# Mutating a nanobody against the toxin RelE

The surface our nanobody covers is mostly one helix, which displays a tryptophan between lysines toward one end and acidic residues toward the other, with strands and loops alongside. It belongs to our target, the bacterial addiction module toxin RelE. All structures and binding effects here are predictions, and none comes from an experiment.

The target sequence: MSRIVTFYKTIDGRCPIQYFLDSLPSKVTQKVTWILSLLEDLDVVPSSYFKKLVGTEEIWECRIQFGSNAYRIFCFFVDNSVIVLTHGFIKKSQKIPKYEIEKAEAYRRDFLERRKRHE

The starting nanobody: EVQLVESGGGLVQPGGSLRLSCAASGVSLRTALVGWFRQAPGKGREFVATHQRIATGIRTNYADSVKGRFTISRDNAGNSVYLQMNSLRAEDTAVYYCLFQKFYSPDDDYPYEYWGQGTQVTVSS

The predicted pose of the binder on its target:
């Protein structure tokens, strides 16, 4: 089963994940792009780089390691065939900050709310 | 086996144009960073252009010396990379090498690099 990866945009047209990707060195962006292509192509994506966050409002994380840096991209599913990327960050400790999760959850609610208005 | 084969080089007058091609076999270009480097006699390899698919878009980069004159493109269906070189100058004379970088494991920090054998471009009146 193939999927489509797309970017969340705020109502005023800003794209948090694009800002994040634009901030990355070219080699990191290469790896991120490759990882995202696996989300589109693989029926089952290994949990080592793509897993659901327990205790959240349906947020998933895409995990990218490059050198000493651990990168995270949060996302969610729509209709099991569309993956919407909310934003990314560099993980600086063993725990993911709660505000990053809350941000992804807010973006998801905003996306789903606006999608309903167009259905 | 991964192989990259360049073609399209040759002798051209200043102001002329050439289109370089790089055909890849043994690997798909779809998710790869692809690019061109060149090496003039007695100098190191210098960056010319790169092309990378990013999620829903494309990122291209060019050396300042070729910006506006050269265009990199790719044909994923034909598994090929191109360099359209316009308004050629004597200083563009070099061996041009195509580059392909691709990851195979999320545990790798660096992509695997593949280079072609090179194609000579000579700009002379």
């Amino acid at each position: 089963m193939s999927r489509i990866v797309t970017f969340y945009k705020t109502i005023d047209g800003r794209c948090p994940i694009q800002y994040f990707l634009d901030s990355l060195p070219s080699k990191v962006t290469q790896k991120v792009t490759w990882i995202l292509s696996l989300l589109e192509d693989l029926d089952v994506v290994p949990s080592s780089y793509f897993k659901k966050l327990v205790g959240t409002e349906e947020i998933w994380e895409c995990r990218i390691q490059f050198g000493s840096n651990a990168y995270r991209i949060f996302c969610f599913f729509v209709d099991n065939s569309v993956i919407v990327l909310t934003h990314g960050f560099i993980k600086k400790s063993q725990k993911i900050p709660k505000y990053e999760i809350e941000k992804a959850e807010a973006y998801r609610r905003d996306f789903l709310e606006r999608r309903k208005r167009h259905e | 086996e991964v192989q990259l084969v360049e073609s399209g080089g040759g002798l051209v007058q200043p102001g002329g144009s050439l289109r370089l091609s790089c055909a890849a076999s043994g690997v798909s270009l779809r998710t790869a960073l692809v690019g061109w480097f060149r090496q003039a006699p007695g100098k190191g390899r210098e960056f010319v252009a790169t092309h990378q698919r990013i999620a829903t878009g494309i990122r291209t980069n060019y050396a300042d010396s070729v910006k506006g004159r050269f265009t990199i493109s790719r044909d994923n269906a034909g598994n090929s990379v191109y360099l359209q070189m316009n308004s050629l100058r004597a200083e563009d004379t070099a061996v041009y090498y195509c580059l392909f970088q691709k990851f195979y494991s999320p545990d790798d920090d660096y992509p695997y690099e593949y280079w072609g054998q090179g194609t000579q471009v000579t700009v002379s009146s």

Residues are numbered sequentially along each chain, with no antibody scheme. At the outset, the nanobody's Arg30 in CDR1 and Arg53 in CDR2 form salt bridges with RelE's Asp41 and Glu40, respectively, while CDR3 lies across the target's Gln30, Lys31 and Trp34. We compare each design with the baseline, meaning the best design up to that point.

Design 1. We begin in CDR3 with P111L, at a proline that only grazes RelE's Gln30. The mutation is favored by the calculation and enters the baseline. Leucine packs against the target's Lys27 and Gln30, probably because its longer nonpolar side chain reaches their hydrocarbon stems. Elsewhere in the loop, Asp109 gains a salt bridge to RelE's Lys31, Pro106 meets its Ile35, and Phe103 takes over from Tyr110 against its Phe66.

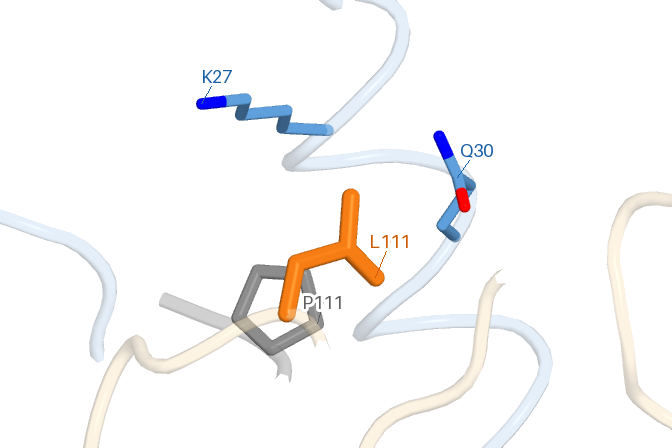
P111L beside RelE's Lys27 and Gln30, with the old side chain in gray, the new one in orange and target residues in blue. Only one of the repeated predictions is pictured each time, with dashes for its possible hydrogen bonds; the text goes by what most predictions agree on, which may be fewer bonds.

Design 2. S105G removes a CDR3 side chain that lightly brushes the target's Lys31 and Trp34. This design comes out far behind in the prediction, so serine stays. The nanobody cannot be placed reliably on RelE, which leaves no contacts to inspect. One possibility is that glycine makes the loop too flexible.

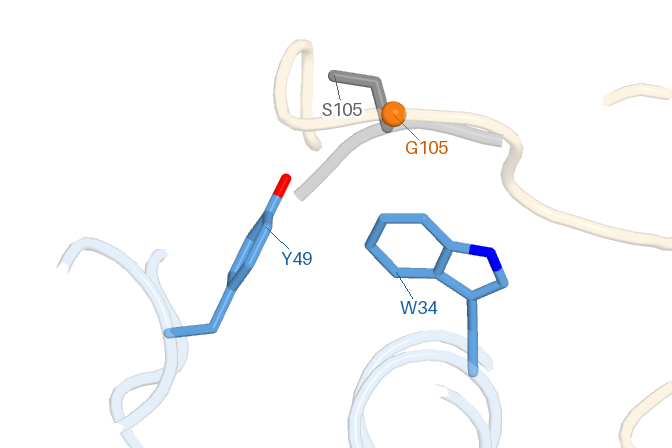
S105G, shown with the target's Trp34 and Tyr49.

Design 3. In CDR2, R59G replaces an arginine that forms a salt bridge with RelE's Asp22. The prediction is essentially unchanged, and we keep the baseline. Glycine has no lasting contact, while the nanobody's Gln52 picks up target Thr33 and its Leu111 loses target Gln30. The bridge may be worth little, as is common for charge pairs exposed to water.

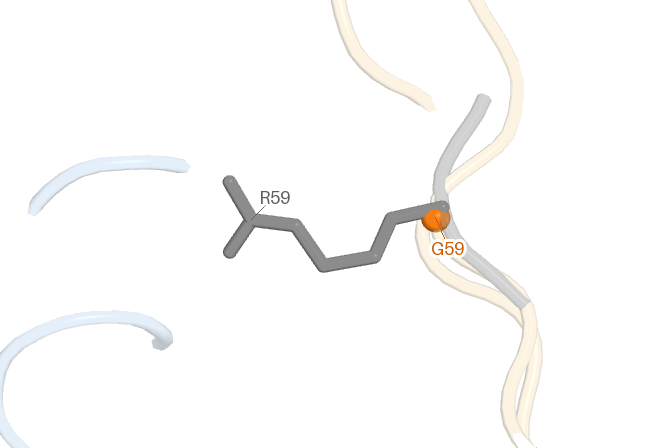
R59G, with the old binder laid onto the new pose and no target residue near enough to draw.

Design 4. Q101Y and S105Y arrive together in CDR3, where the glutamine skims RelE's Gln30 and the serine skims its Lys31 and Trp34. The pair is expected to hurt and is set aside. No dependable model of the complex emerges. Bulky rings might crowd the loop, but we cannot say which tyrosine is responsible.

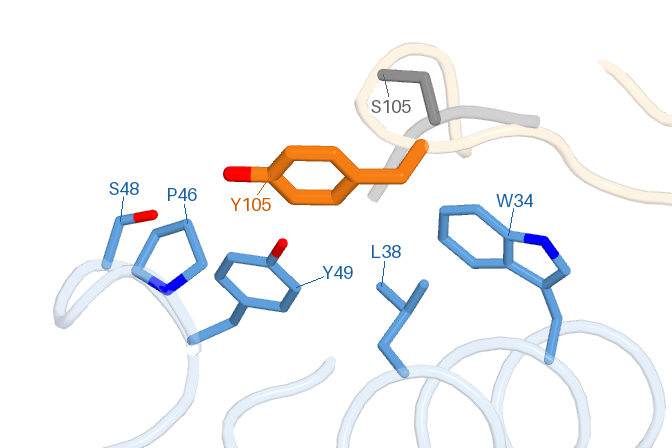
S105Y, laid onto the earlier design's pose, with RelE's Trp34, Leu38, Pro46, Ser48 and Tyr49.

Design 5. Now R30S is combined with F103A. The CDR1 arginine pairs with the target's Glu40 and Asp41. The CDR3 phenylalanine rests against the target's Gln30, Lys31, Trp34 and Phe66, and its backbone hydrogen-bonds to that tryptophan. The calculation strongly disfavors the combination, and neither mutation is kept. The binding geometry becomes uncertain, and the cause could be the lost charge, the lost ring or both.

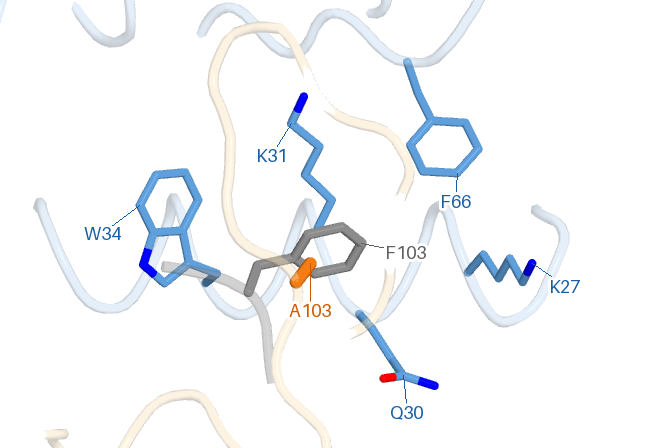
F103A among the target's Lys27, Gln30, Lys31, Trp34 and Phe66.

Design 6. T31A changes a CDR1 threonine lying against RelE's Trp34 and Ser37, and Y104R changes a CDR3 tyrosine at the edge of the same tryptophan. Together they come out ahead, and both join the baseline. Ala31 still meets the tryptophan, Arg104 hardly reaches it, and the nanobody's Arg30 adds packing against target Glu40. Alanine may let CDR1 sit more snugly, though neither mutation can be credited alone.

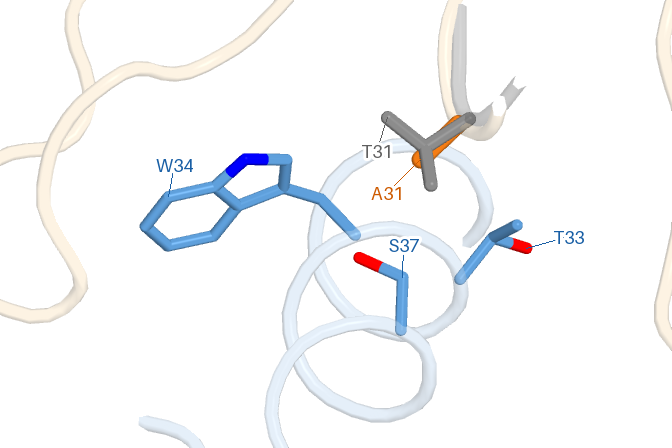
T31A next to RelE's Thr33, Trp34 and Ser37.

Design 7. F103I puts isoleucine in place of the ring that contacts the target's Gln30, Lys31, Trp34 and Phe66. It is expected to hurt a great deal, and the baseline stands. There is no trustworthy placement to examine. Isoleucine is hydrophobic too, but its branched shape may fit poorly where a flat ring lay.

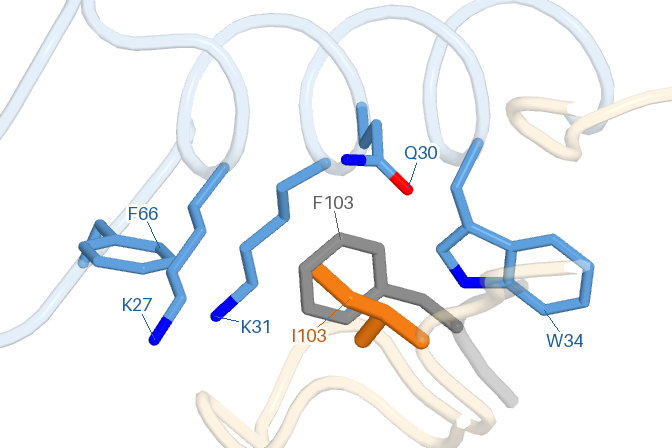
F103I with RelE's Lys27, Gln30, Lys31, Trp34 and Phe66.

Design 8. F103L replaces the same ring, against the same target residues, with a side chain that branches one carbon farther out. This design falls far behind in the prediction and is dropped. Again the complex has no reliable geometry, which suggests that moving the branch does not relieve the mismatch.

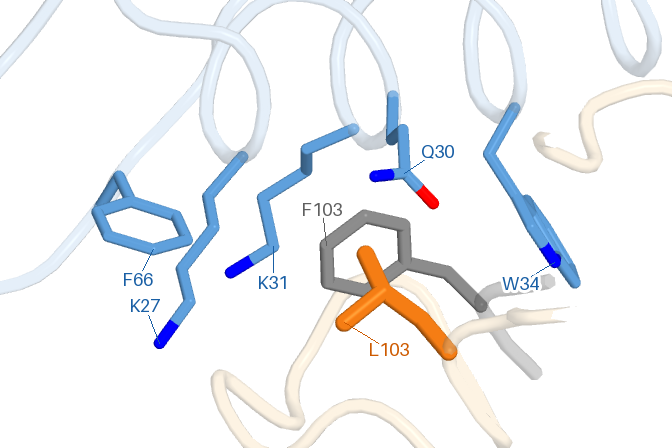
F103L amid the target's Lys27, Gln30, Lys31, Trp34 and Phe66.

Design 9. Back in CDR2, Q52L swaps a glutamine that makes only glancing contact with RelE's Ser26, Thr29 and Gln30. The mutation is expected to help, and we carry it forward. Leucine settles against target Thr33, although the nanobody's Arg30 gives up its packing with target Glu40. Threonine's methyl group plausibly makes a better partner for leucine than for a polar amide.

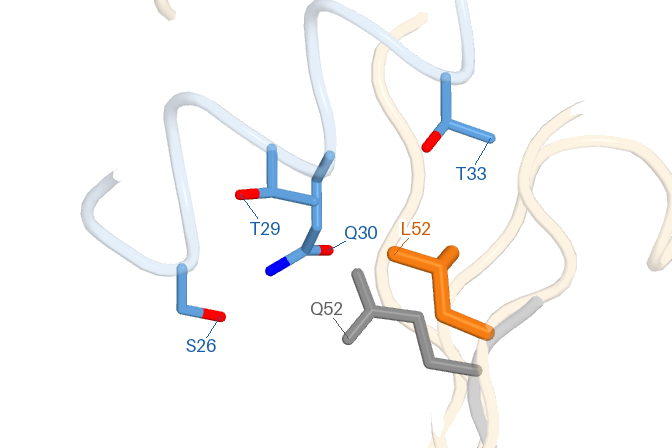
Q52L facing RelE's Ser26, Thr29, Gln30 and Thr33.

Design 10. A55G and F103A trim a CDR2 alanine touching the target's Val5 and Phe7 and the CDR3 ring touching its Gln30, Lys31, Trp34 and Phe66. The design comes out about level with the baseline, which we retain. Gly55 has only faint contacts, and Ala103 makes a backbone hydrogen bond to target Trp34. The nanobody's Arg53 gains a salt bridge to RelE's Glu40, and its Ile54 meets RelE's Phe7 and Thr33, while CDR3 loses backbone hydrogen bonds to target Lys31. The CDR2 gains may offset the losses, so the ring appears dispensable in this setting.

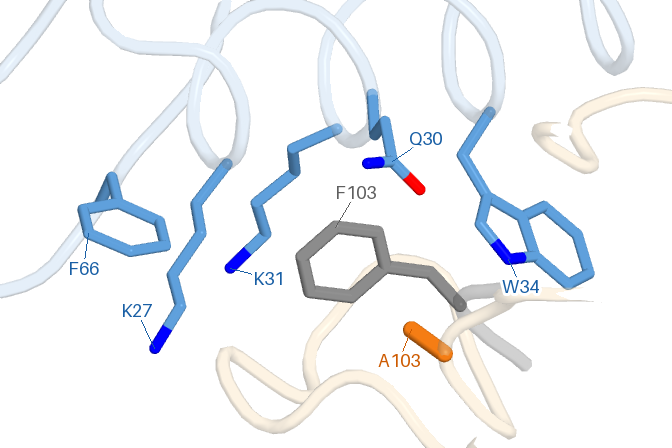
F103A, drawn with RelE's Lys27, Gln30, Lys31, Trp34 and Phe66.

Design 11. F103L returns on the baseline that now carries Leu52, where the ring still lies against the target's Gln30, Lys31, Trp34 and Phe66. It is heavily disfavored by the calculation and is not adopted. This time we can see contacts: leucine packs only against RelE's Lys31, with a backbone hydrogen bond to its Trp34. It seems to occupy room without spanning the patch as the ring does.

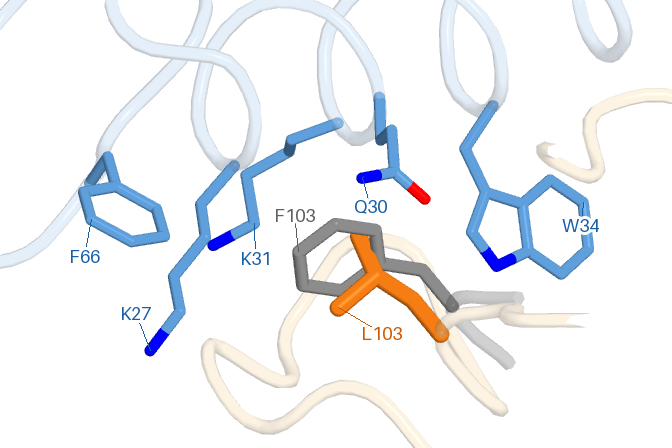
F103L alongside the target's Lys27, Gln30, Lys31, Trp34 and Phe66.

Design 12. L111Y enlarges the CDR3 residue that sits on RelE's Lys27 and Gln30. Tyrosine comes out behind, so leucine remains. The ring keeps the lysine contact but loses the glutamine, perhaps because it is too large or rigid for this spot. New contacts from the nanobody's Leu52 to target Thr29 and Gln30, and a hydrogen bond from its Gln101 to target Lys27, apparently do not compensate.

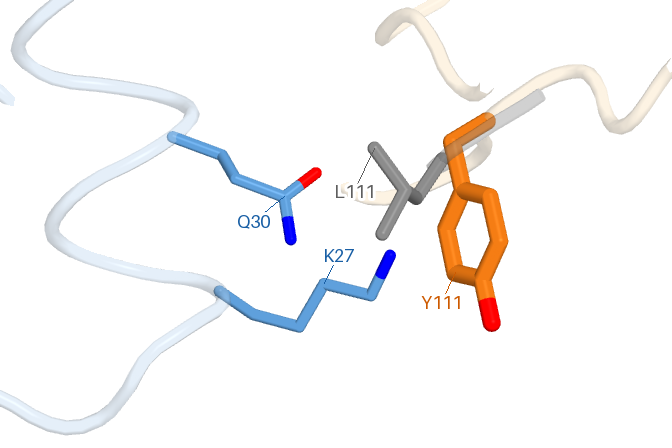
L111Y near RelE's Lys27 and Gln30.

Design 13. R59N alters the CDR2 arginine, which in this baseline merely brushes the target's Leu21, Asp22 and Thr29. The mutation is expected neither to help nor to hurt, and arginine stays. Asparagine finds no persistent partner. As with glycine, the result suggests that this position contributes little.

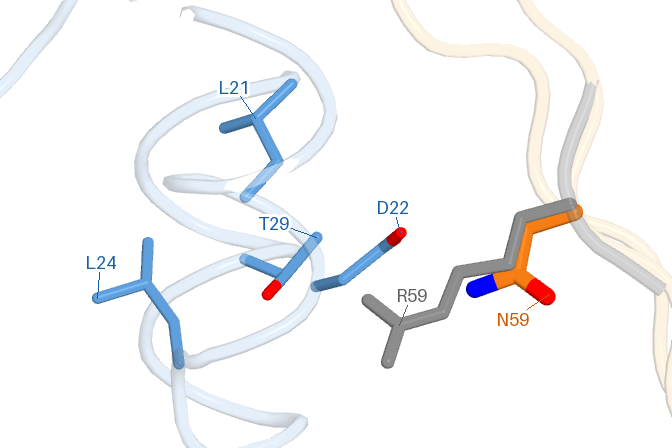
R59N with the target's Leu21, Asp22, Leu24 and Thr29.

Design 14. F103N substitutes a small polar amide for the ring lying on RelE's Gln30, Lys31, Trp34 and Phe66. The calculation disfavors it, leaving the baseline as it is. Asparagine contacts target Lys31 and Trp34 and hydrogen-bonds to that lysine's backbone, while the nanobody's Asp107 loses its hydrogen bond to target Tyr49. The new bond may explain why the penalty is milder than with leucine or isoleucine.

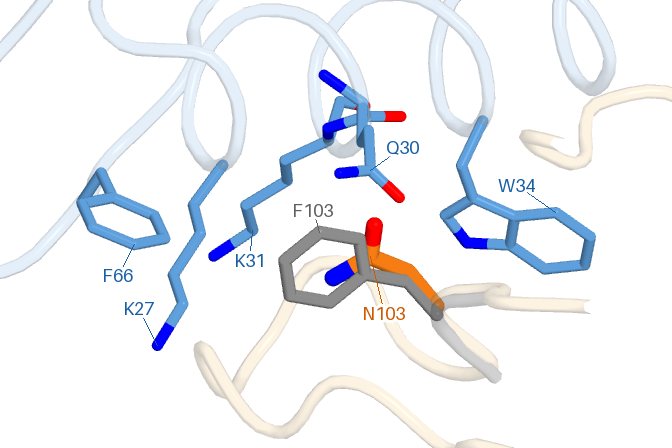
F103N among RelE's Lys27, Gln30, Lys31, Trp34 and Phe66.

Design 15. G57D adds an acidic side chain at a CDR2 glycine with no stable hold on the target. The design comes out ahead in the prediction and becomes the baseline. Aspartate lies against RelE's Phe7 and hydrogen-bonds to its Gln18. Nearby, the nanobody's Arg53 gains a salt bridge to target Glu40, and its Ala55 leaves target Phe7. The likely benefit is that a carboxylate can accept a hydrogen bond from a glutamine that was previously out of reach.

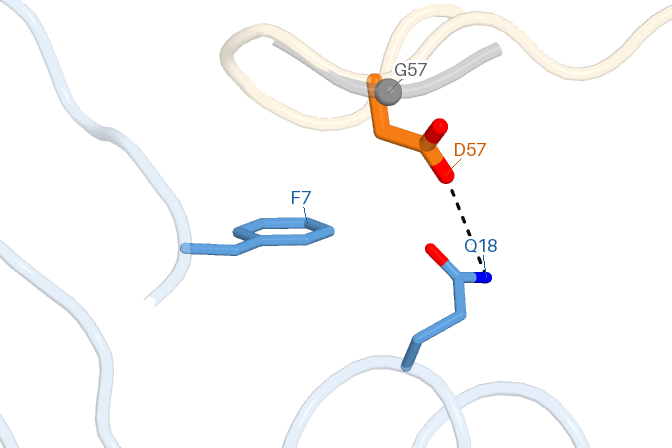
G57D beside the target's Phe7 and Gln18.

Design 16. F103V and R104I change neighbors in CDR3. The phenylalanine now contacts RelE's Lys27, Gln30, Lys31 and Phe66, and the arginine just grazes its Trp34. The pair is expected to hurt severely and is discarded. Valine packs against target Lys31 and Trp34, and isoleucine stays peripheral. The nanobody's Asp107 lets go of target Tyr49, and its Asp108 loses a backbone hydrogen bond to target Lys31. This fits the trouble with branched hydrocarbons at 103, although R104I may contribute.

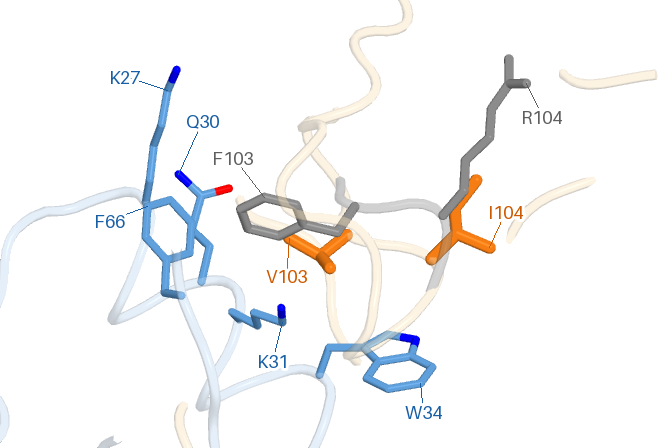
F103V and R104I with RelE's Lys27, Gln30, Lys31, Trp34 and Phe66.

Design 17. L111K places a positive charge where leucine meets the target's Lys27 and Gln30. It is disfavored by the calculation, and leucine is kept. Lysine touches the same residues, so the contacts do not explain the result. Repulsion from RelE's nearby lysines is a reasonable guess.

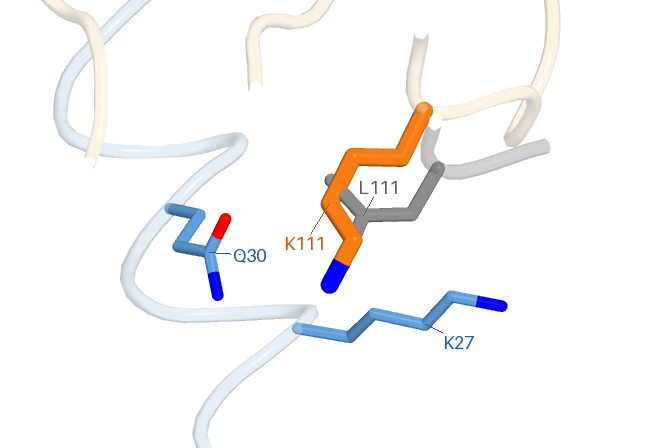
L111K next to the target's Lys27 and Gln30.

The best design overall is design 15, which carries T31A, Q52L, G57D, Y104R and P111L. It comes out far ahead of the starting nanobody in the prediction, and its interface is modelled with confidence.

Its sequence: EVQLVESGGGLVQPGGSLRLSCAASGVSLRAALVGWFRQAPGKGREFVATHLRIATDIRTNYADSVKGRFTISRDNAGNSVYLQMNSLRAEDTAVYYCLFQKFRSPDDDYLYEYWGQGTQVTVSS

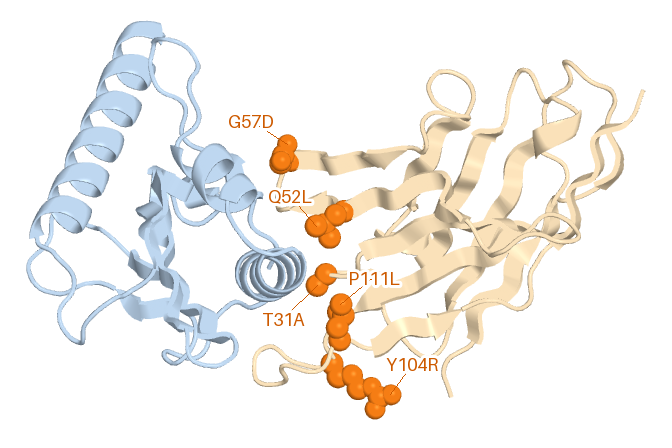
The whole final complex, with RelE in pale blue, the nanobody in pale orange and the side chains that differ from the start as orange spheres.

So what does RelE want from a binder? Around its Lys27, Gln30 and Lys31, the predictions favor a flat aromatic ring at nanobody position 103, which also reaches target Phe66, and a medium-sized nonpolar residue, leucine, at 111. Between those positions, they favor keeping Ser105, and the stretch from Pro106 to Asp109 supplies packing and polar bonds to RelE's Lys31 and Tyr49.

Farther along the helix, the favored design sets leucine at 52 against target Thr33 and a small alanine at 31 against target Thr33 and Trp34, though that alanine is tested only together with Arg104. Arginines at 30 and 53 answer RelE's acidic Glu40 and Asp41. At the edge of the site, the nanobody's Thr56 bonds backbone to backbone with target Val5, and aspartate at 57 offers a hydrogen-bond acceptor to target Gln18. Nanobody position 59 appears tolerant.

The predictions argue against branched hydrocarbons at 103 and, less strongly, asparagine, while alanine there breaks even only in the company of A55G. They also disfavor glycine at 105, tyrosines at 101 and 105 together, removing Arg30 and Phe103 at once, and tyrosine or lysine at 111.